# A helical minibinder on the strands of elongation factor P

Elongation factor P is a bacterial protein that helps ribosomes translate runs of proline. The target in this study was the version from a Gammaproteobacteria bacterium, and its partner was a helical minibinder of 63 residues.

Target sequence: MVSFSISDFKPGLKVIIENEPCDILEEEFVKPGKGQAFNKIKFRNLLTGRLGEKTCKVGETLGSADVKEFEMQFLYSDASDWYFLDPKTFEQVLITKEQIGSNKNWLTEEAVCKVIFWDNSPISITPPTFVELKVVQTDPGIKGDTVSGGNKLAKLSTGVEIKVPLFISEGDIVKVDSRDGEYQGRK

Starting binder sequence: QSAREEARRLMREILRMFRRGGGNEEMQEFYVRFLRALRQLDARTRREFYREFAQALDAVRRQ

A model of the two together, with the target as the first chain:
């Protein structure tokens, strides 16, 4: 059994907190003038995606989380499951609607994603950072107001709506940052 | 029509190799050709092939 003391904490370390796998994002070691040293960590719960904070004192340990990531290709989805294929081994992994969450908005045919495993079971995926998606519906925009710099909503081929510049038209291919849904440019 | 026939043939060959515990490089070559054939088809037909392929892989695993 592998466990970590507060001197081992660093960004990227995979640990167990409250029986769930977490990724340490930040740590701050504090040695007060009086009292026991401690380490304050910020972490992400890998099952829920939620951020958390924990203060660990000298002597406390956190267990190692067996987390692995594999690149897999998105094949197909139905109402409940998203199907991913390892193109080297042809092993297939199913990710549920609950596990995929909003990441489903950034998946296109043949997209290569990271599938995240904990204790050899799939728990989530990370889509490509930048994705190119077709605008299937948007308003024509407000012509003639070039100084406003306004935005409008556009529905993309996956069904998600994002904010785009007014010059974007239906049929355009847009580049989007999958991490925040932000328009990055027209292709 | 020949792209549809090619896609079906390639899919069948990939599945046959998979059932045998197959050689990964040959399967990968057939898969690249399979994807190339699918790109010549309309979107609905491509999705049907992806669905059929995913279901077939899952069925082999359950056996």
């Amino acid at each position: 059994m592998v466990s970590f003391s507060i001197s081992d904490f660093k960004p990227g370390l995979k640990v167990i907190i409250e029986n769930e796998p977490c990724d340490i994002l930040e740590e701050e070691f504090v040695k007060p003038g009086k009292g026991q040293a401690f380490n304050k960590i910020k972490f992400r719960n890998l099952l829920t995606g939620r951020l958390g904070e924990k203060t660990c004192k000298v002597g406390e340990t956190l267990g190692s989380a067996d987390v692995k990531e594999f690149e897999m290709q998105f094949l197909y989805s139905d109402a409940s499951d998203w199907y991913f294929l390892d193109p080297k081994t042809f092993e297939q992994v199913l990710i549920t609607k609950e596990q995929i969450g909003s990441n489903k908005n950034w998946l296109t045919e043949e997209a290569v994603c990271k599938v995240i495993f904990w204790d050899n079971s799939p728990i989530s995926i990370t889509p490509p950072t930048f994705v190119e998606l077709k605008v299937v519906q948007t308003d024509p925009g407000i012509k003639g107001d070039t100084v406003s710099g306004g935005n409008k909503l556009a529905k993309l081929s996956t069904g998600v709506e994002i904010k785009v510049p007014l010059f974007i038209s239906e049929g355009d291919i847009v580049k989007v940052d999958s991490r925040d849904g932000e328009y990055q440019g027209r292709k | 029509q020949s792209a549809r026939e090619e896609a079906r043939r390639l899919m069948r060959e990939i599945l046959r190799m998979f059932r045998r515990g197959g050689g990964n490089e040959e399967m990968q070559e057939f898969y690249v050709r399979f994807l190339r054939a699918l790109r010549q088809l309309d979107a609905r037909t491509r999705r049907e092939f992806y669905r059929e392929f995913a279901q077939a892989l899952d069925a082999v695993r359950r056996q």

The site comprised several strands and their adjoining loops. The target displayed aromatic and aliphatic side chains there (L75, Y76, Y83, L85, F90 and L94), along with Q73, Q92, a loop from P87 to T89, and the acidic pair E109 and E110. Below, all positions up to 63 belong to the binder, and all higher ones to the target.

Every structure and outcome came from computational prediction, and no binding was measured. At each step, a script made replacements in the best design so far, called the incumbent, and the variant was compared with it.

## The central hydrophobic surface and its polar border

Step 1 combined R46K and F53V in helix 3. R46 had formed a salt bridge with target E109, while F53 had rested against F90. The prediction was a far worse binder. The variant could not be placed reliably on the target. A smaller side chain beside F90 or an altered salt bridge geometry could have been responsible.

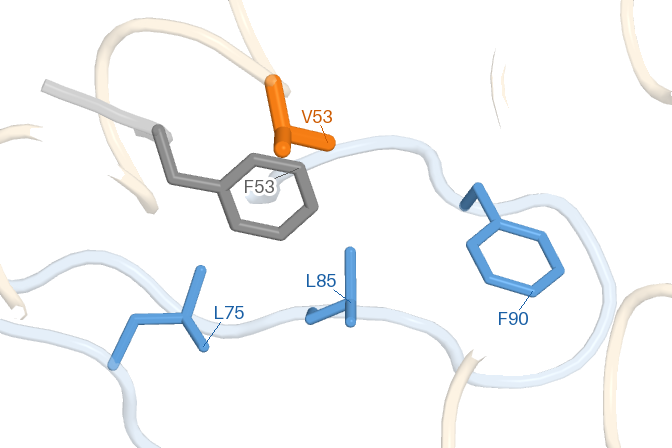
F53V near target L75, L85 and F90, with the old side chain in gray, the new one in orange and target residues in blue. Dashes in these pictures mark polar contacts in a single prediction; a bond that most other predictions lack is treated as absent in the text.

Step 2 paired Y31E with R46N. Y31, in helix 2, had hydrogen-bonded to target Q73 and lain against L85 and F90, and R46 had paired with E109. Under these replacements, the interface was predicted to become much weaker. No dependable arrangement emerged. Plausibly, a carboxylate was costly to bury among hydrophobic groups, and asparagine could not preserve the salt bridge.

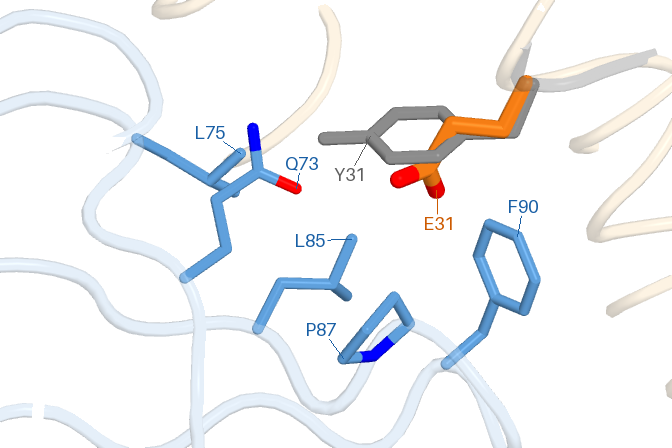
Y31E, overlaid on the earlier design's pose, with target Q73, L85 and F90.

Step 3 introduced R51Q and A54Q into helix 3. R51 had leaned on target Y76, while A54 had touched Y83 and hydrogen-bonded through its backbone to Q92. The variant was expected to bind far more loosely than the incumbent. Its position was uncertain, but glutamine may have been too large for the alanine's space, or a poor substitute for arginine against an aromatic ring.

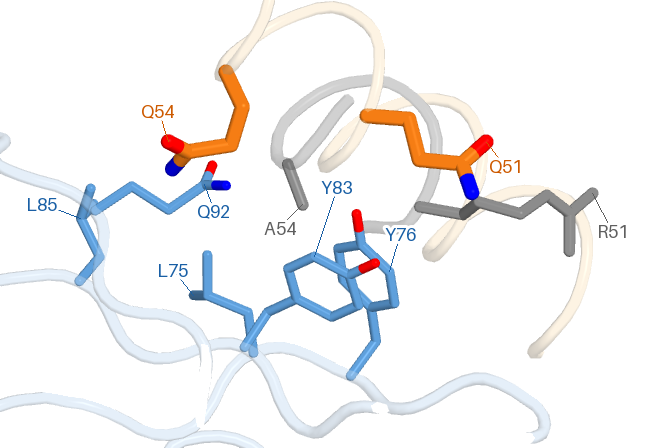
A54Q and R51Q beside target Y76, Y83 and Q92.

Step 4 made R47E and Y50F in the same helix. R47 had contacted target Y76 and hydrogen-bonded to the backbone of S77. Y50 had touched L75 and E109 and hydrogen-bonded to E110. The computed result was essentially no change in binding, and the incumbent stayed. E47 found no lasting partner, whereas F50 lay against L75, E109 and E110. Both hydrogen bonds thus appeared dispensable, although opposing effects might have cancelled.

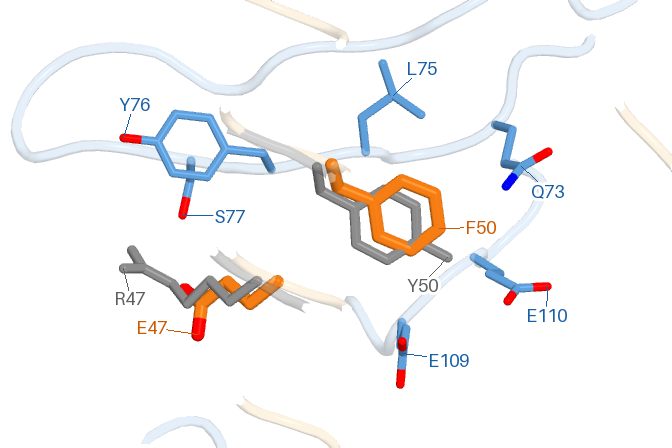
Y50F and R47E with target L75, Y76, S77, E109 and E110.

Step 5 tested Y31L alone, replacing the ring that had joined target Q73, L85 and F90. With leucine there, the modelled interface became much weaker, and the binder had no reliable placement. Hydrophobicity alone was apparently insufficient. Tyrosine offered both a broad, flat surface and a hydroxyl, and this replacement removed them together.

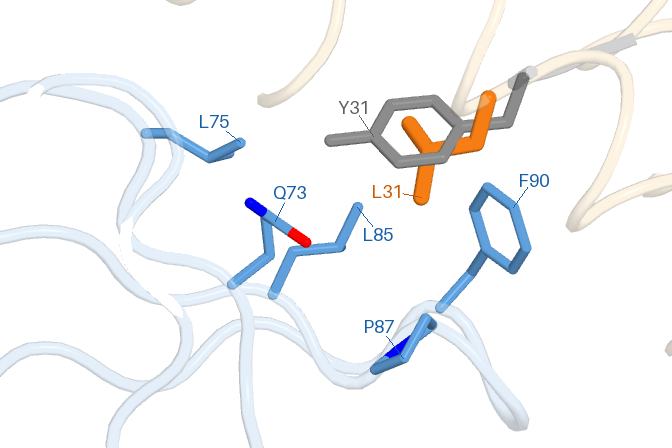
Y31L among target Q73, L85, P87 and F90.

## Around target F90 and Y76

Step 6 joined M27Y in helix 2 to R51V in helix 3, where the old side chains had touched target F90 and Y76, respectively. Binding was predicted to be far looser than the incumbent's. Both new residues kept those partners, but the surroundings shifted. Binder L57 reached F90 and R61 hydrogen-bonded to the backbone of T89 and F90, while Q28 lost its hold on K88 and Y50 left E109. The new contacts seemingly reflected a less favorable seating.

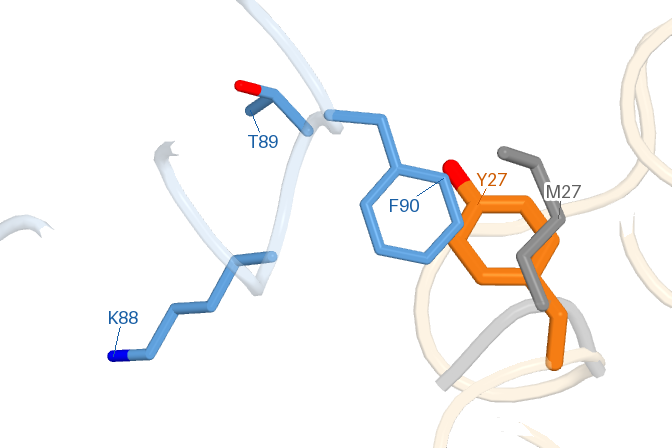
M27Y next to target K88, T89 and F90.

Step 7 placed lysine at two positions, through M27K and R47K. M27 had lain against target F90, and R47 had engaged Y76 and the S77 backbone. The pair gave a worse predicted binder. K27 still met F90, but K47 only grazed its partners. Binder Q28 gained contact with F90 and Y50 with Y76, while I14 lost F90 and A54 lost Y83. Since step 4 had tolerated the loss of R47, a charge beside F90 was the likelier cause.

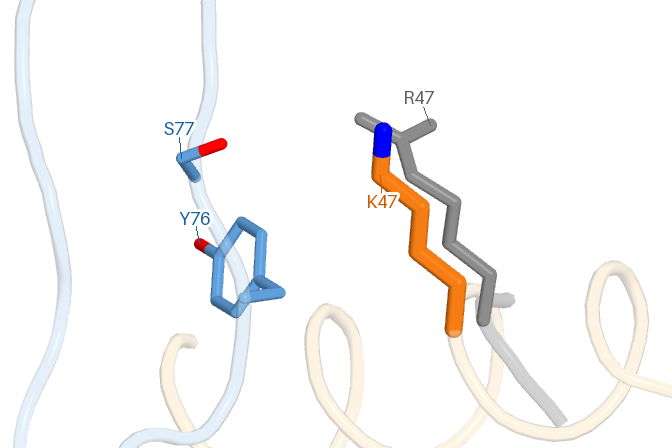
R47K alongside target Y76 and S77.

Step 8 exchanged two helix 3 side chains through F53L and L57F. F53 had pressed on target F90, whereas L57 had only brushed L85, F90 and Q92. Under the exchange, the interface was computed to weaken. F57 reached L85 and F90, but L53 made no persistent contact, binder I14 lost F90, and R61 lost its salt bridge to target E91. A ring one helical turn away was apparently no substitute for the original.

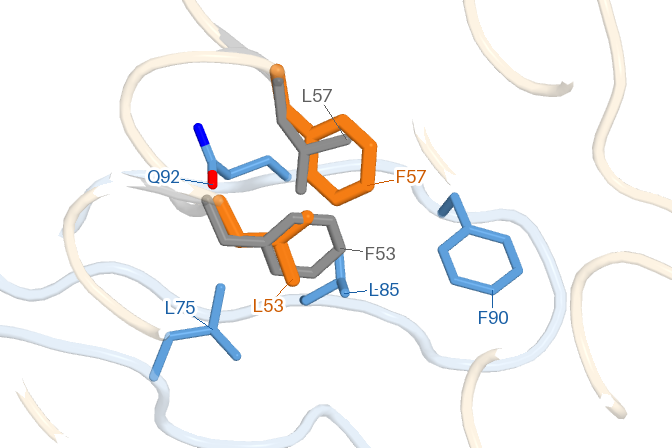
L57F and F53L facing target L75, L85, F90 and Q92.

## The acidic pair and neighboring Y76

Step 9 combined R39S, at a helix 2 residue that had formed a salt bridge with target E110, and R51L, opposite Y76. The variant was modelled as a much looser binder than the incumbent. No trustworthy complex was obtained. Removing positive charge near an acidic patch was one possible cause, and losing arginine's contact with the tyrosine ring was another.

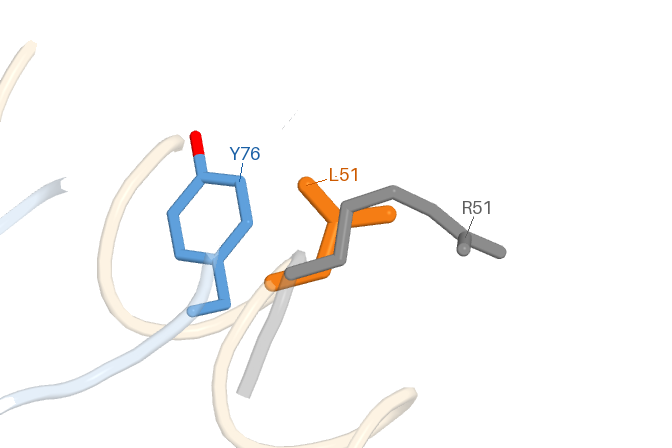
R51L opposite target Y76.

Step 10 brought R46G and R51T, replacing the arginines that had met target E109 and Y76. A far worse binder was predicted, again without a well-defined placement. Besides removing charges, glycine and threonine may have destabilized helix 3, since both favor helices less than arginine does.

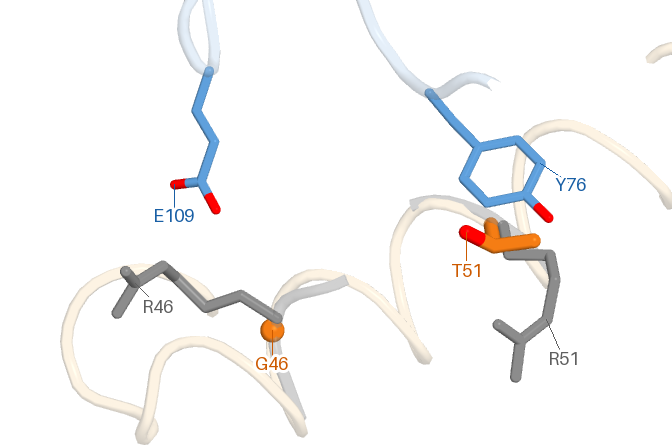
R46G and R51T, overlaid on the earlier design's pose, with target Y76 and E109.

## The K88 loop and the Q92 strand

Step 11 made the single replacement L57I, where leucine had lightly touched target L85, F90 and Q92. Under L57I, the interface was expected to become weaker. Isoleucine settled against Q92, and the contacts did not explain the decline.

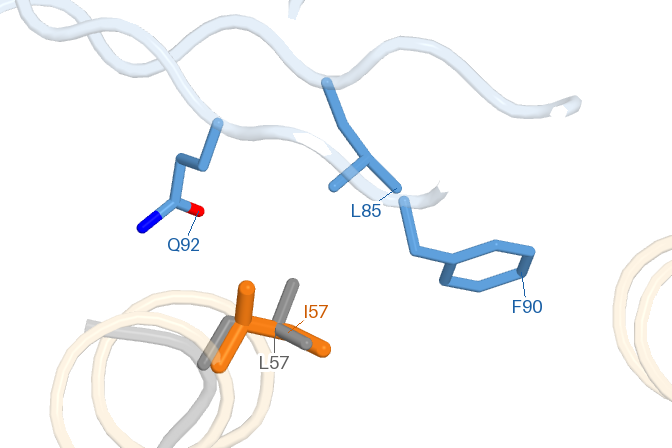
L57I near target L85, F90 and Q92.

Step 12 introduced N24L into helix 2, where asparagine had hydrogen-bonded to the backbone of target K88. The variant was predicted to bind more tightly and became the new incumbent. L24 rested on target T89, while binder L35 lost contact with E110. A peripheral hydrogen bond must compete with water, so nonpolar contact with the loop may have been worth more.

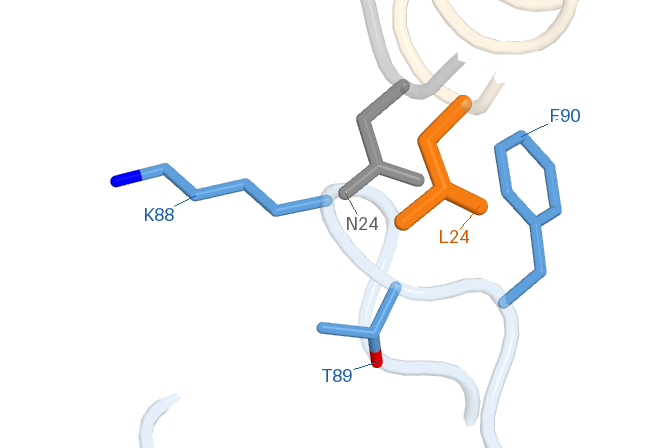
N24L beside target K88, T89 and F90.

Step 13, with L24 now in place, added D58F in helix 3. The aspartate had scarcely reached target Q92 and L94. Predicted binding was about the same, and the replacement was not kept. F58 did lie against L94, but this contact was perhaps too exposed to contribute much.

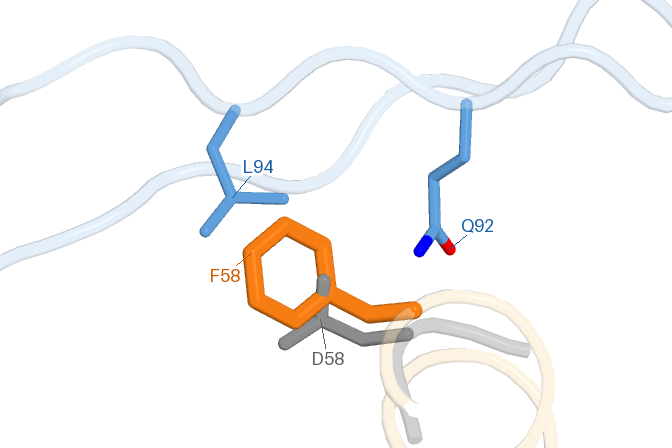
D58F with target Q92 and L94.

## The surface from E110 to Q73 and Y83

Step 14 paired Y50R with L57I. Y50 had touched target L75 and E109 and hydrogen-bonded to E110, and in this incumbent L57 had rested on Q92. Under the pair, the computed interface became stronger, and both replacements were carried forward with N24L. R50 formed a salt bridge with E110, and I57 stayed on Q92. Binder L35 regained E110, and F53 reached L75. Charge complementarity was an attractive explanation, given the result for L57I in step 11, but Y50R was never tested alone and the background had changed.

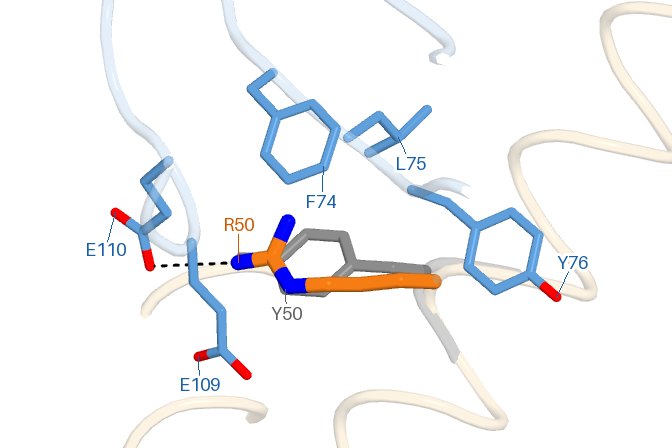
Y50R among target L75, Y76, E109 and E110.

Step 15 made Y31L and R39Q. Y31 had hydrogen-bonded to target Q73 and contacted L85, P87 and F90, while R39 had paired with E110. The expected binding was far looser than the incumbent's. L31 retained only P87 and F90, and Q39 had no stable partner. Among other shifts, binder Q28 released K88 and L35 moved from E110 to Q73. The result agreed with step 5, although the lost salt bridge may also have mattered.

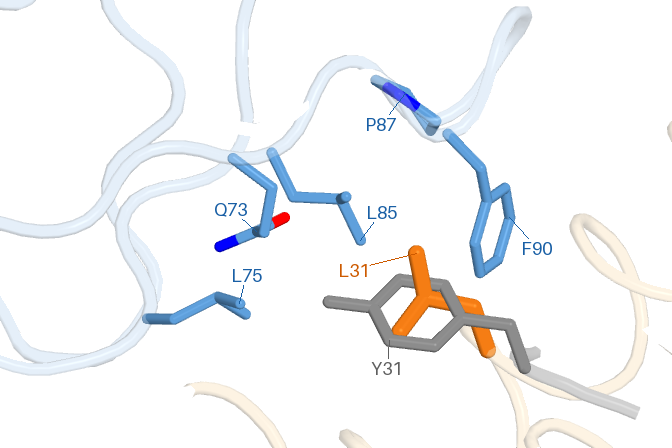
Y31L facing target Q73, L85, P87 and F90.

Step 16 combined A54E and R62K in helix 3. A54 had nestled against target L75 and Y83, with its backbone hydrogen-bonded to Q92, whereas R62 had made no consistent contact. The outcome was a much worse predicted binder that could not be positioned with confidence. As in step 3, crowding at position 54 was a plausible cause, here compounded by charge.

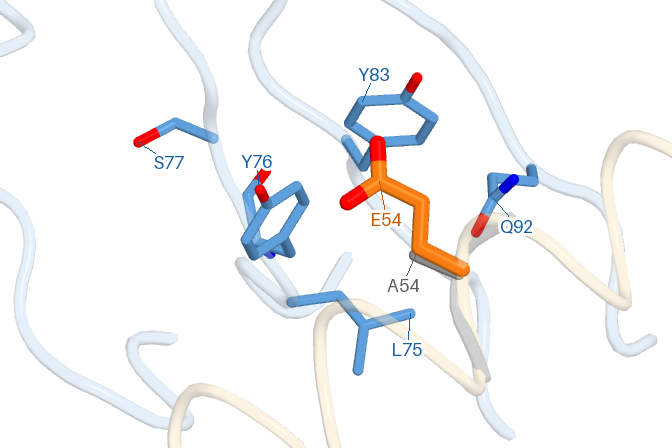
A54E, overlaid on the earlier design's pose, near target L75, Y83 and Q92.

Step 17 coupled Y31L with R39H, again replacing the tyrosine beside target Q73 and the arginine paired with E110. Under these replacements, the modelled interface became far weaker. H39 touched E110 without forming a salt bridge, and L31 kept only P87 and F90. Binder Q28 gained P87 and L35 moved to Q73, while F53 lost F90 and D58 lost Y83. Histidine, being mostly neutral, probably could not stand in for arginine, nor leucine for tyrosine.

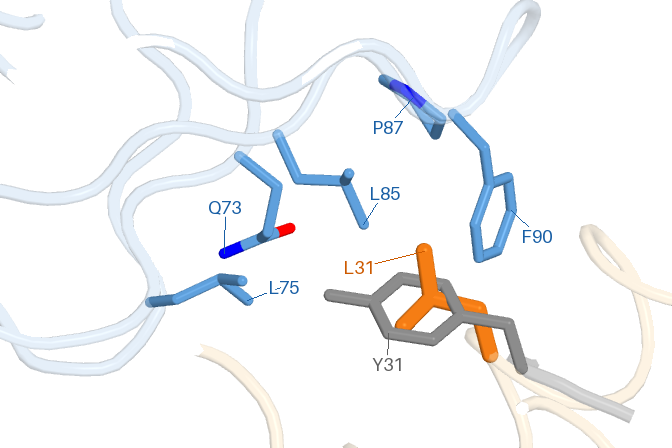
Y31L with target Q73, L75, L85, P87 and F90.

## The interface as a whole

The best design was the incumbent from step 14, carrying N24L, Y50R and L57I. It was predicted to be a far better binder than the starting design, and its interface was modelled with confidence.

Final binder sequence: QSAREEARRLMREILRMFRRGGGLEEMQEFYVRFLRALRQLDARTRREFRREFAQAIDAVRRQ

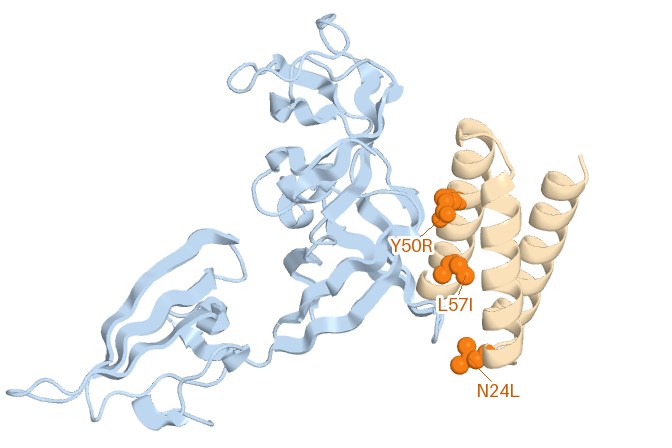
The final complex, with the target in pale blue, the binder in pale orange, and the side chains changed by N24L, Y50R and L57I as orange spheres.

The predictions favored a binder that surrounded target F90 with the largely nonpolar side chains of I14, F18, M27, Y31 and F53. The clearest preferences, each isolated by a single replacement, were tyrosine over leucine at position 31, where it also bonded to target Q73, and leucine over asparagine at position 24, beside the loop.

Paired replacements gave less direct support for a small residue at 54, arginine at 51 against target Y76, and arginines at 39, 46 and 50 facing E109 and E110. Positions 47 and 58 appeared more permissive, and isoleucine at 57 was favored only in company with L24 and R50.

The predictions disfavored variants that removed the rings at 31 or 53, put charge or a bulky ring at 27, enlarged A54, or gave up R39, R46 or R51. Contacts gained elsewhere did not make up for those changes.